The binder covers a mostly helical surface on a DNA-binding phage protein from bacteria, where charged and polar side chains lie among a few hydrophobic ones. The binder is a nanobody, with three binding loops (CDR1, CDR2 and CDR3) on a supporting framework. All structures and outcomes here are computed, not measured.

Target sequence: MALTVDYRETIANRIQNDPAFARALLDEATSMLLNGETEAARLLMRDLTHGLMGFEGLSKATGTPSKSLHRMLSKAGNPGMDALGAIFRQLTRAVLDAPAAVAHVQPAEALSA

Starting binder: QLQLVETGGGLVKPGGSLRLSCVVSGFTLSWFIMAWVRQAPGKELEWVSSISAKLGYTYYEDSVKGRFTISTDNAKNTLYLQMSSLKPEDTAVYYCARESLYEDGHDYWGQGTQVTVSS

Computed backbone of the complex, before any changes:
Amino acid sequence: MALTVDYRETIANRIQNDPAFARALLDEATSMLLNGETEAARLLMRDLTHGLMGFEGLSKATGTPSKSLHRMLSKAGNPGMDALGAIFRQLTRAVLDAPAAVAHVQPAEALSA
Amino acid sequence: QLQLVETGGGLVKPGGSLRLSCVVSGFTLSWFIMAWVRQAPGKELEWVSSISAKLGYTYYEDSVKGRFTISTDNAKNTLYLQMSSLKPEDTAVYYCARESLYEDGHDYWGQGTQVTVSS
Repeated sequence: MALTVDYRETIANRIQNDPAFARALLDEATSMLLNGETEAARLLMRDLTHGLMGFEGLSKATGTPSKSLHRMLSKAGNPGMDALGAIFRQLTRAVLDAPAAVAHVQPAEALSA
Repeated sequence: QLQLVETGGGLVKPGGSLRLSCVVSGFTLSWFIMAWVRQAPGKELEWVSSISAKLGYTYYEDSVKGRFTISTDNAKNTLYLQMSSLKPEDTAVYYCARESLYEDGHDYWGQGTQVTVSS
């Protein structure tokens, strides 16, 4: 086991391969925001962005430069309400619209979890 | 060892077509957001296109939309950029890159392949 294995790489890969996991993270980010845990919410939204469309994709979808989006979703970020709403809208679309046709998983595998 | 190797560049007349390839080794490209980024002489790096191969999402900068198509062959671990209706403004070194999970930008790059669009 590598001591420097990045937890974020594991999370990003799972977001891409497990739609239920991606939805759970989105729900958790929403719950954190509503409970005043705004730093944690921003970092989950950053993880979702990396696993879904990436920051260049989010930039294209929102019209906001990717460097600005990355700063907004950083530990020290302070996005305004309109920016936050636009980002959440795009993450929600990506999670709900994620195709399942290529990575079909049999129910038996899901039951063994 | 992570490696990204671009090929397919060259000299082409305006209106022509080229297909760039990027063979990736050391990681599975379909688990990451992959991109093409270009740099024209004397200009800053410019993002061109990104793909999430697993989810099927593709994005393009406005000046190339409708002319360029990003795609992957996941079995060959290869990223492509099909370029058509090429213009002199497309002249640049084209890099294959992987979007970083840590920082803004991209963490691994190829050496680049030159595309020159000229009469």

Residues are numbered sequentially along each chain, without an antibody scheme, and mutations are always in the binder.

The first candidate is Tyr57Leu/Tyr59Phe, in CDR2. Tyr57 hydrogen-bonds to the target backbone at Ala94 and Ala98, while Tyr59 lies against target Met53, Gly57 and Lys60. The candidate ranks far lower than the start and has no reliable binding pose. Both hydroxyls and one ring go at once, so the cause cannot be isolated.

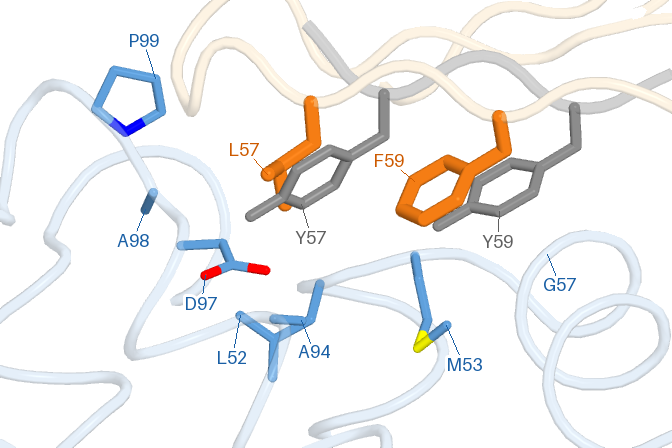
Tyr57Leu/Tyr59Phe near target Met53, Gly57 and Ala94, with old side chains gray, new ones orange and target residues blue. These views use one predicted model apiece and draw its polar contacts as dashes; the text counts only contacts that most of the models share.

Ser100Arg/Leu101Ile alters CDR3. Both original residues hydrogen-bond through their backbones to target His50, and Leu101 also nestles against target Arg8, Glu9 and Ala12. A much weaker binder is expected, with no dependable placement. Added bulk or altered branching may disturb the loop.

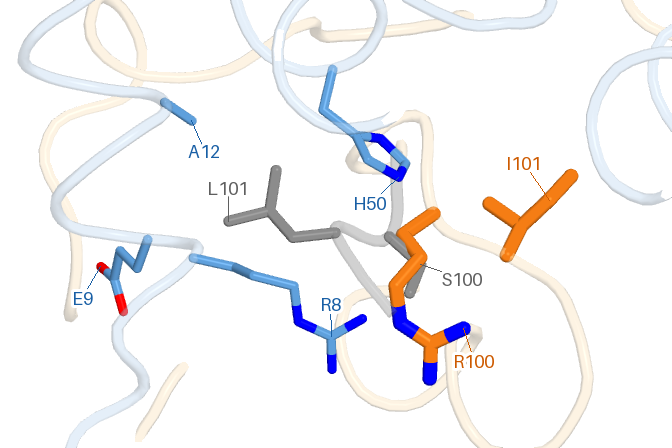
Ser100Arg/Leu101Ile laid onto the earlier pose, beside target Arg8, Glu9 and His50.

Ser52Asn/His106Tyr replaces a CDR2 serine that grazes target Leu52 and a CDR3 histidine that grazes target Glu56. It ranks higher and becomes the best design so far, so both mutations carry forward. Asn52 hydrogen-bonds to the target backbone at Gly51 and Leu52, while Tyr106 remains in light contact. The amide's longer reach is a plausible reason, though neither mutation is tested alone.

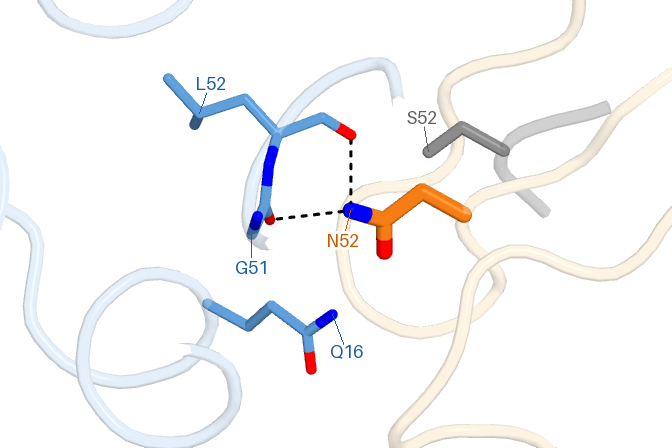
Ser52Asn beside target Gln16, Gly51 and Leu52.

Asn52Ser/Ala53Phe exchanges that backbone-binding asparagine for serine and enlarges its neighbor, which has no steady target contact. The pair ranks far lower, with an uncertain pose. Lost hydrogen bonds, crowding by the ring, or both could be responsible.

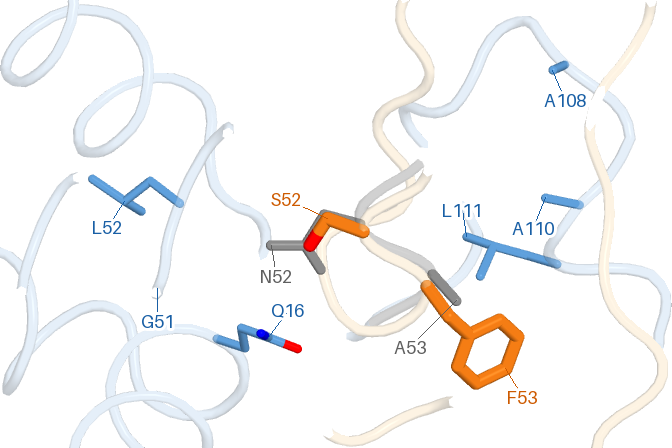
Asn52Ser/Ala53Phe near target Gln16, Gly51 and Leu52.

In Asn52Met/Tyr57Phe, both original side chains bond to target backbone, the asparagine at Gly51 and Leu52 and the tyrosine at Ala94. This candidate is expected to be a far weaker binder, and no convincing complex emerges. The replacements probably fit poorly because neither side chain can donate a hydrogen bond.

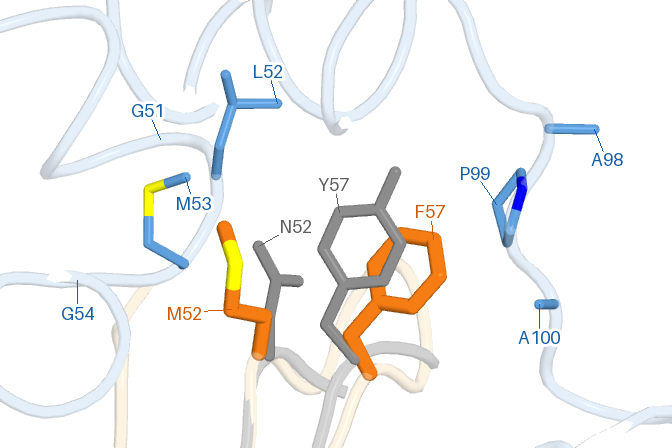
Asn52Met/Tyr57Phe laid onto the earlier pose, near target Gly51, Leu52 and Ala98.

Tyr102Arg/Glu103Gly changes a CDR3 tyrosine resting on target Arg8 and a glutamate that brushes target His70. It ranks far lower, without a settled pose. The new arginine may repel target Arg8, and glycine may loosen the loop.

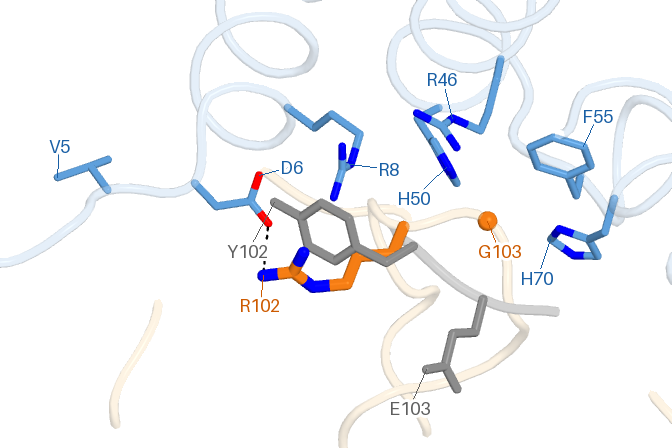
Tyr102Arg/Glu103Gly near target Asp6, Arg8 and His70.

Ser100Gln/Asp104Gln replaces the serine bonded to target His50 and a CDR3 aspartate lying against target Lys67 and His70. Predicted binding is much weaker. The glutamines keep those contacts and binder Tyr102 gains one with target Asp47, but binder Leu55 parts from target Gln16, and Leu101 loses some of its hold on target Arg8 and His50. Longer side chains may displace their neighbors.

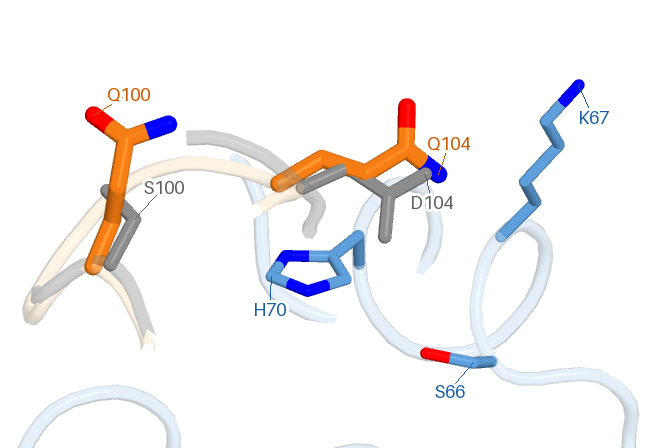
Ser100Gln/Asp104Gln with target Ser66, Lys67 and His70.

Asp104Ala changes only the aspartate against target Lys67 and His70. It ranks about the same and is not kept. Alanine touches both residues too, suggesting that the negative charge is dispensable.

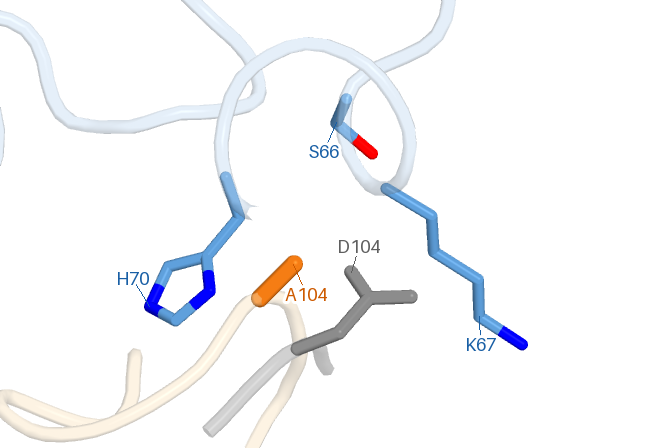
Asp104Ala beside target Ser66, Lys67 and His70.

Ser30Val/Leu101Ile involves a CDR1 serine at the edge of target Gln16 and the leucine against target Arg8, Glu9 and His50. The candidate ranks lower. Val30 stays peripheral, while Ile101 loses the contact with target Glu9 and the backbone hydrogen bond to target Arg8. Branching nearer the backbone may suit this site less well, although the valine could contribute.

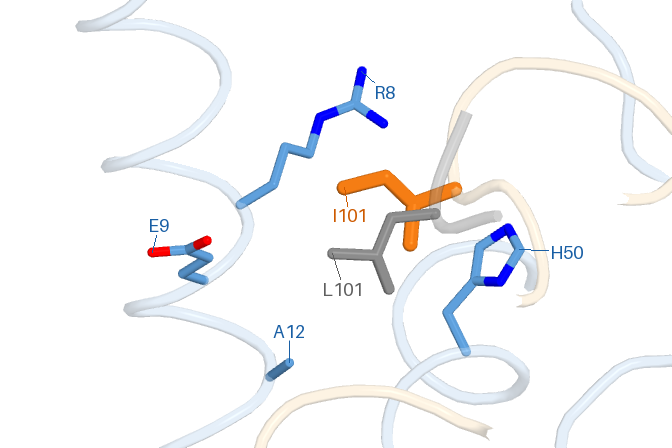
Leu101Ile among target Arg8, Glu9, Ala12 and His50.

Trp31Arg replaces a CDR1 tryptophan that leans on target Asn13. The result is expected to be a far stronger binder and becomes the best design so far. Arg31 preserves that contact and adds a salt bridge to target Glu9, which probably explains the gain: its long chain can pack while its charged tip meets the acid. Elsewhere, binder Asp104 gains a hydrogen bond to target Ser66, and Ser100 loses its bond to target His50.

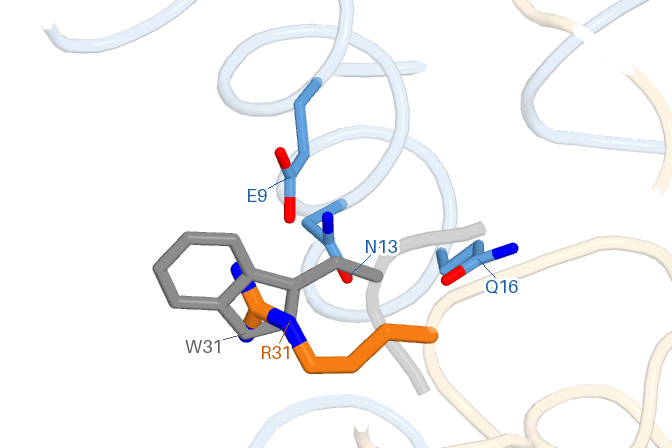
Trp31Arg beside target Glu9, Asn13 and Gln16.

With Arg31 in place, Ser100Val alters a serine that now only skims target His50. It ranks far lower and cannot be placed reliably. So slight a contact does not explain this, but every candidate that enlarges Ser100 fares badly, suggesting that the loop needs a small residue here.

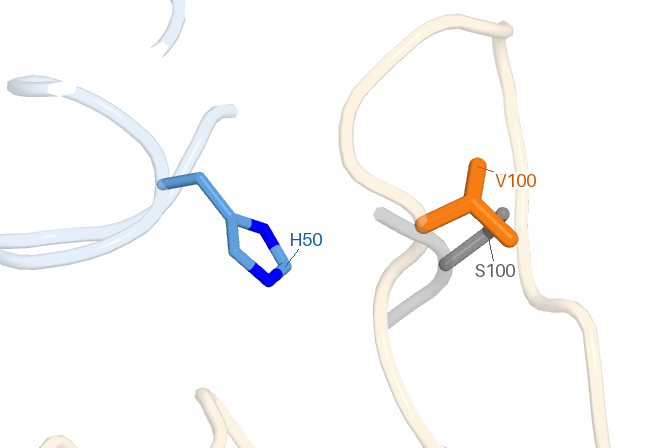
Ser100Val beside target His50.

Glu99Leu replaces a CDR3 glutamate that lies over target Gly54 and Phe55 and hydrogen-bonds to the target backbone at Phe55 and Glu56. Much weaker binding is predicted, with no trustworthy pose. A carboxylate can accept hydrogen bonds from backbone amides, which leucine would probably leave unsatisfied.

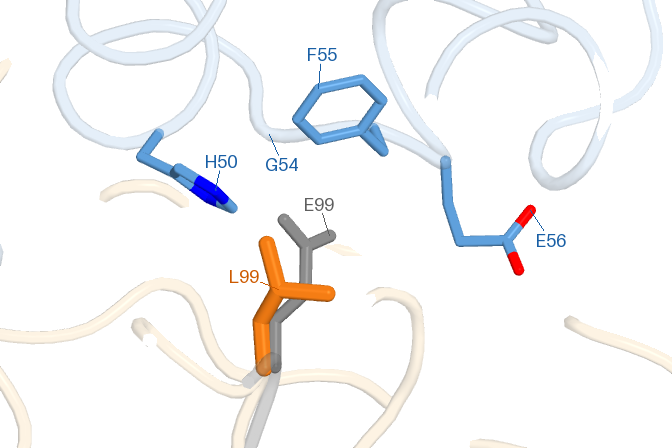
Glu99Leu laid onto the earlier pose, near target Gly54, Phe55 and Glu56.

Tyr57Phe removes just the hydroxyl that bonds to the target backbone at Ala94 and Ala98. This candidate ranks lower. The ring still sits against target Leu52, Ala94 and Asp97, so the missing hydrogen bonds are the likely cost.

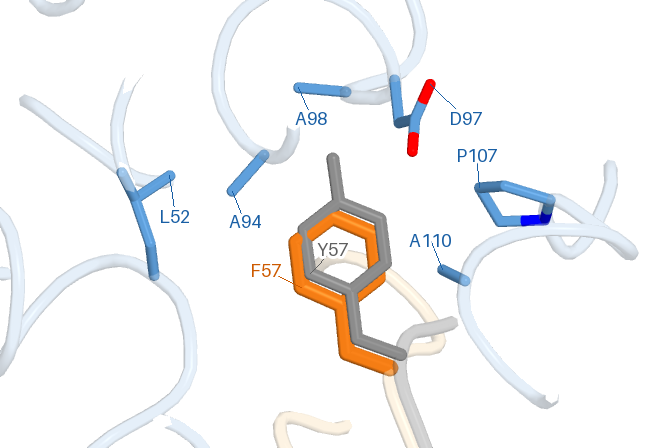
Tyr57Phe among target Leu52, Ala94, Asp97 and Ala98.

Arg31Asn/Lys54Gly changes the arginine paired with target Glu9 and a CDR2 lysine that touches target Gln16 and hydrogen-bonds to target Asn17. A far weaker binder is expected. Asn31 keeps touching target Asn13 and bonds to Asn17, but the salt bridge is gone and Gly54 makes little contact. Binder Phe32, Leu55 and Leu101 also lose contacts, and new ones elsewhere apparently do not compensate.

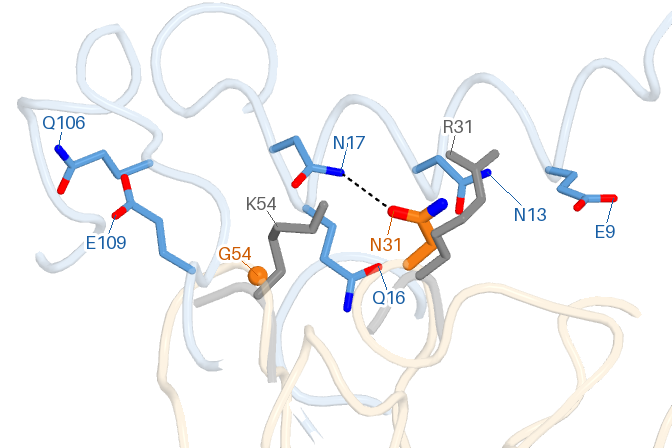
Arg31Asn/Lys54Gly near target Glu9, Asn13, Gln16 and Asn17.

Leu55Thr/Glu103Ala shortens a CDR2 leucine set against target Gln16 and Leu52, along with the glutamate that brushes target His70. It ranks far lower, and its pose is unresolved. Losing the leucine's hydrophobic packing is a plausible cause, but a role for the glutamate cannot be excluded.

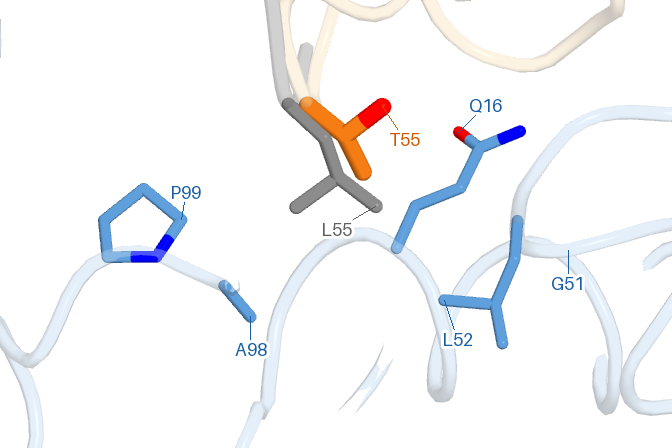
Leu55Thr near target Gln16, Gly51 and Leu52.

Tyr57Glu/Tyr102Ile replaces two aromatic residues. Tyr57 packs and bonds around target Ala94, while Tyr102 now hydrogen-bonds to target Asp6 and rests on target Arg8. The candidate is expected to bind far more weakly and finds no secure position. Both rings are lost, and the glutamate may also be repelled by target Asp97.

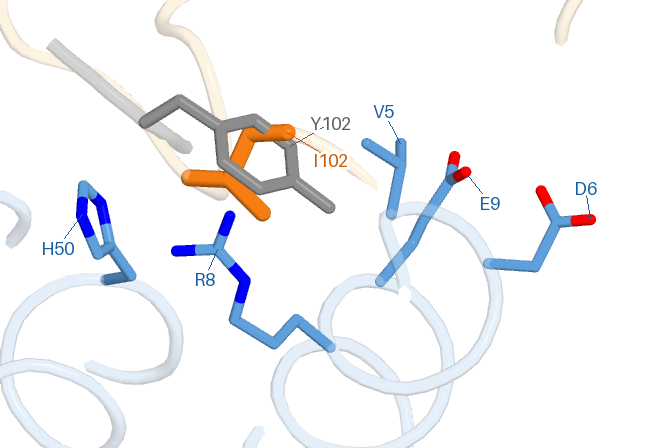
Tyr102Ile near target Asp6, Arg8 and Glu9.

Tyr102His puts a different ring in place of the tyrosine against target Asp6 and Arg8. The ranking is essentially unchanged, and tyrosine stays. Histidine still bonds to the aspartate and lies against the arginine, while binder Asp104 gains a hydrogen bond to target His70. Either polar ring seems to serve.

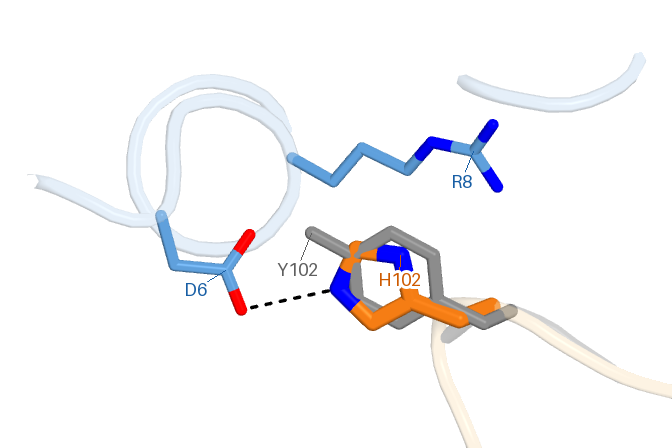
Tyr102His beside target Asp6 and Arg8.

Leu101Arg introduces a charge where leucine meets target Arg8, Glu9 and His50. It ranks lower. Arg101 touches target Ala12 and holds on to His50, but gives up the target's Arg8 and Glu9, and contacts shift in all three loops. Despite the nearby acid, no salt bridge forms, so this site probably selects for leucine's shape.

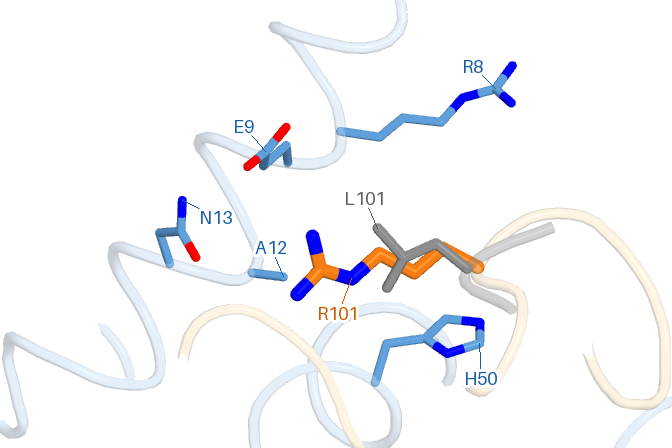
Leu101Arg among target Arg8, Glu9, Ala12 and His50.

The best design overall carries Trp31Arg/Ser52Asn/His106Tyr. It is expected to be a far stronger binder than the start, and its interface is predicted with confidence.

Final binder: QLQLVETGGGLVKPGGSLRLSCVVSGFTLSRFIMAWVRQAPGKELEWVSSINAKLGYTYYEDSVKGRFTISTDNAKNTLYLQMSSLKPEDTAVYYCARESLYEDGYDYWGQGTQVTVSS

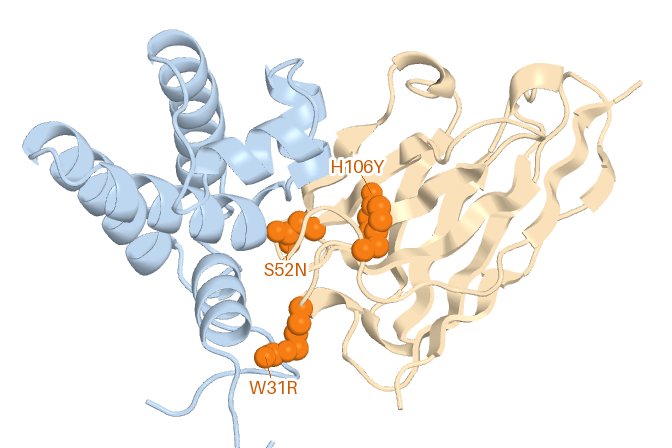
The final complex, with the target pale blue, the binder pale orange and the side chains that differ from the start as orange spheres.

Against this target, the predictions favor polar side chains that reach its backbone: an amide at binder position 52, a tyrosine at 57 and a carboxylate at 99. They also favor arginine at 31 to pair with target Glu9, leucine at 101 against target Arg8, Glu9 and His50, and a hydrogen-bonding ring at 102. Binder Lys54, Leu55 and Tyr59 contribute contacts, as does Tyr106, which bonds to target Glu56 in the final model, but none is varied alone. Position 104 tolerates alanine. The changes to avoid are removing the groups that bond to target backbone, enlarging Ser100, and altering the shape or charge of Leu101.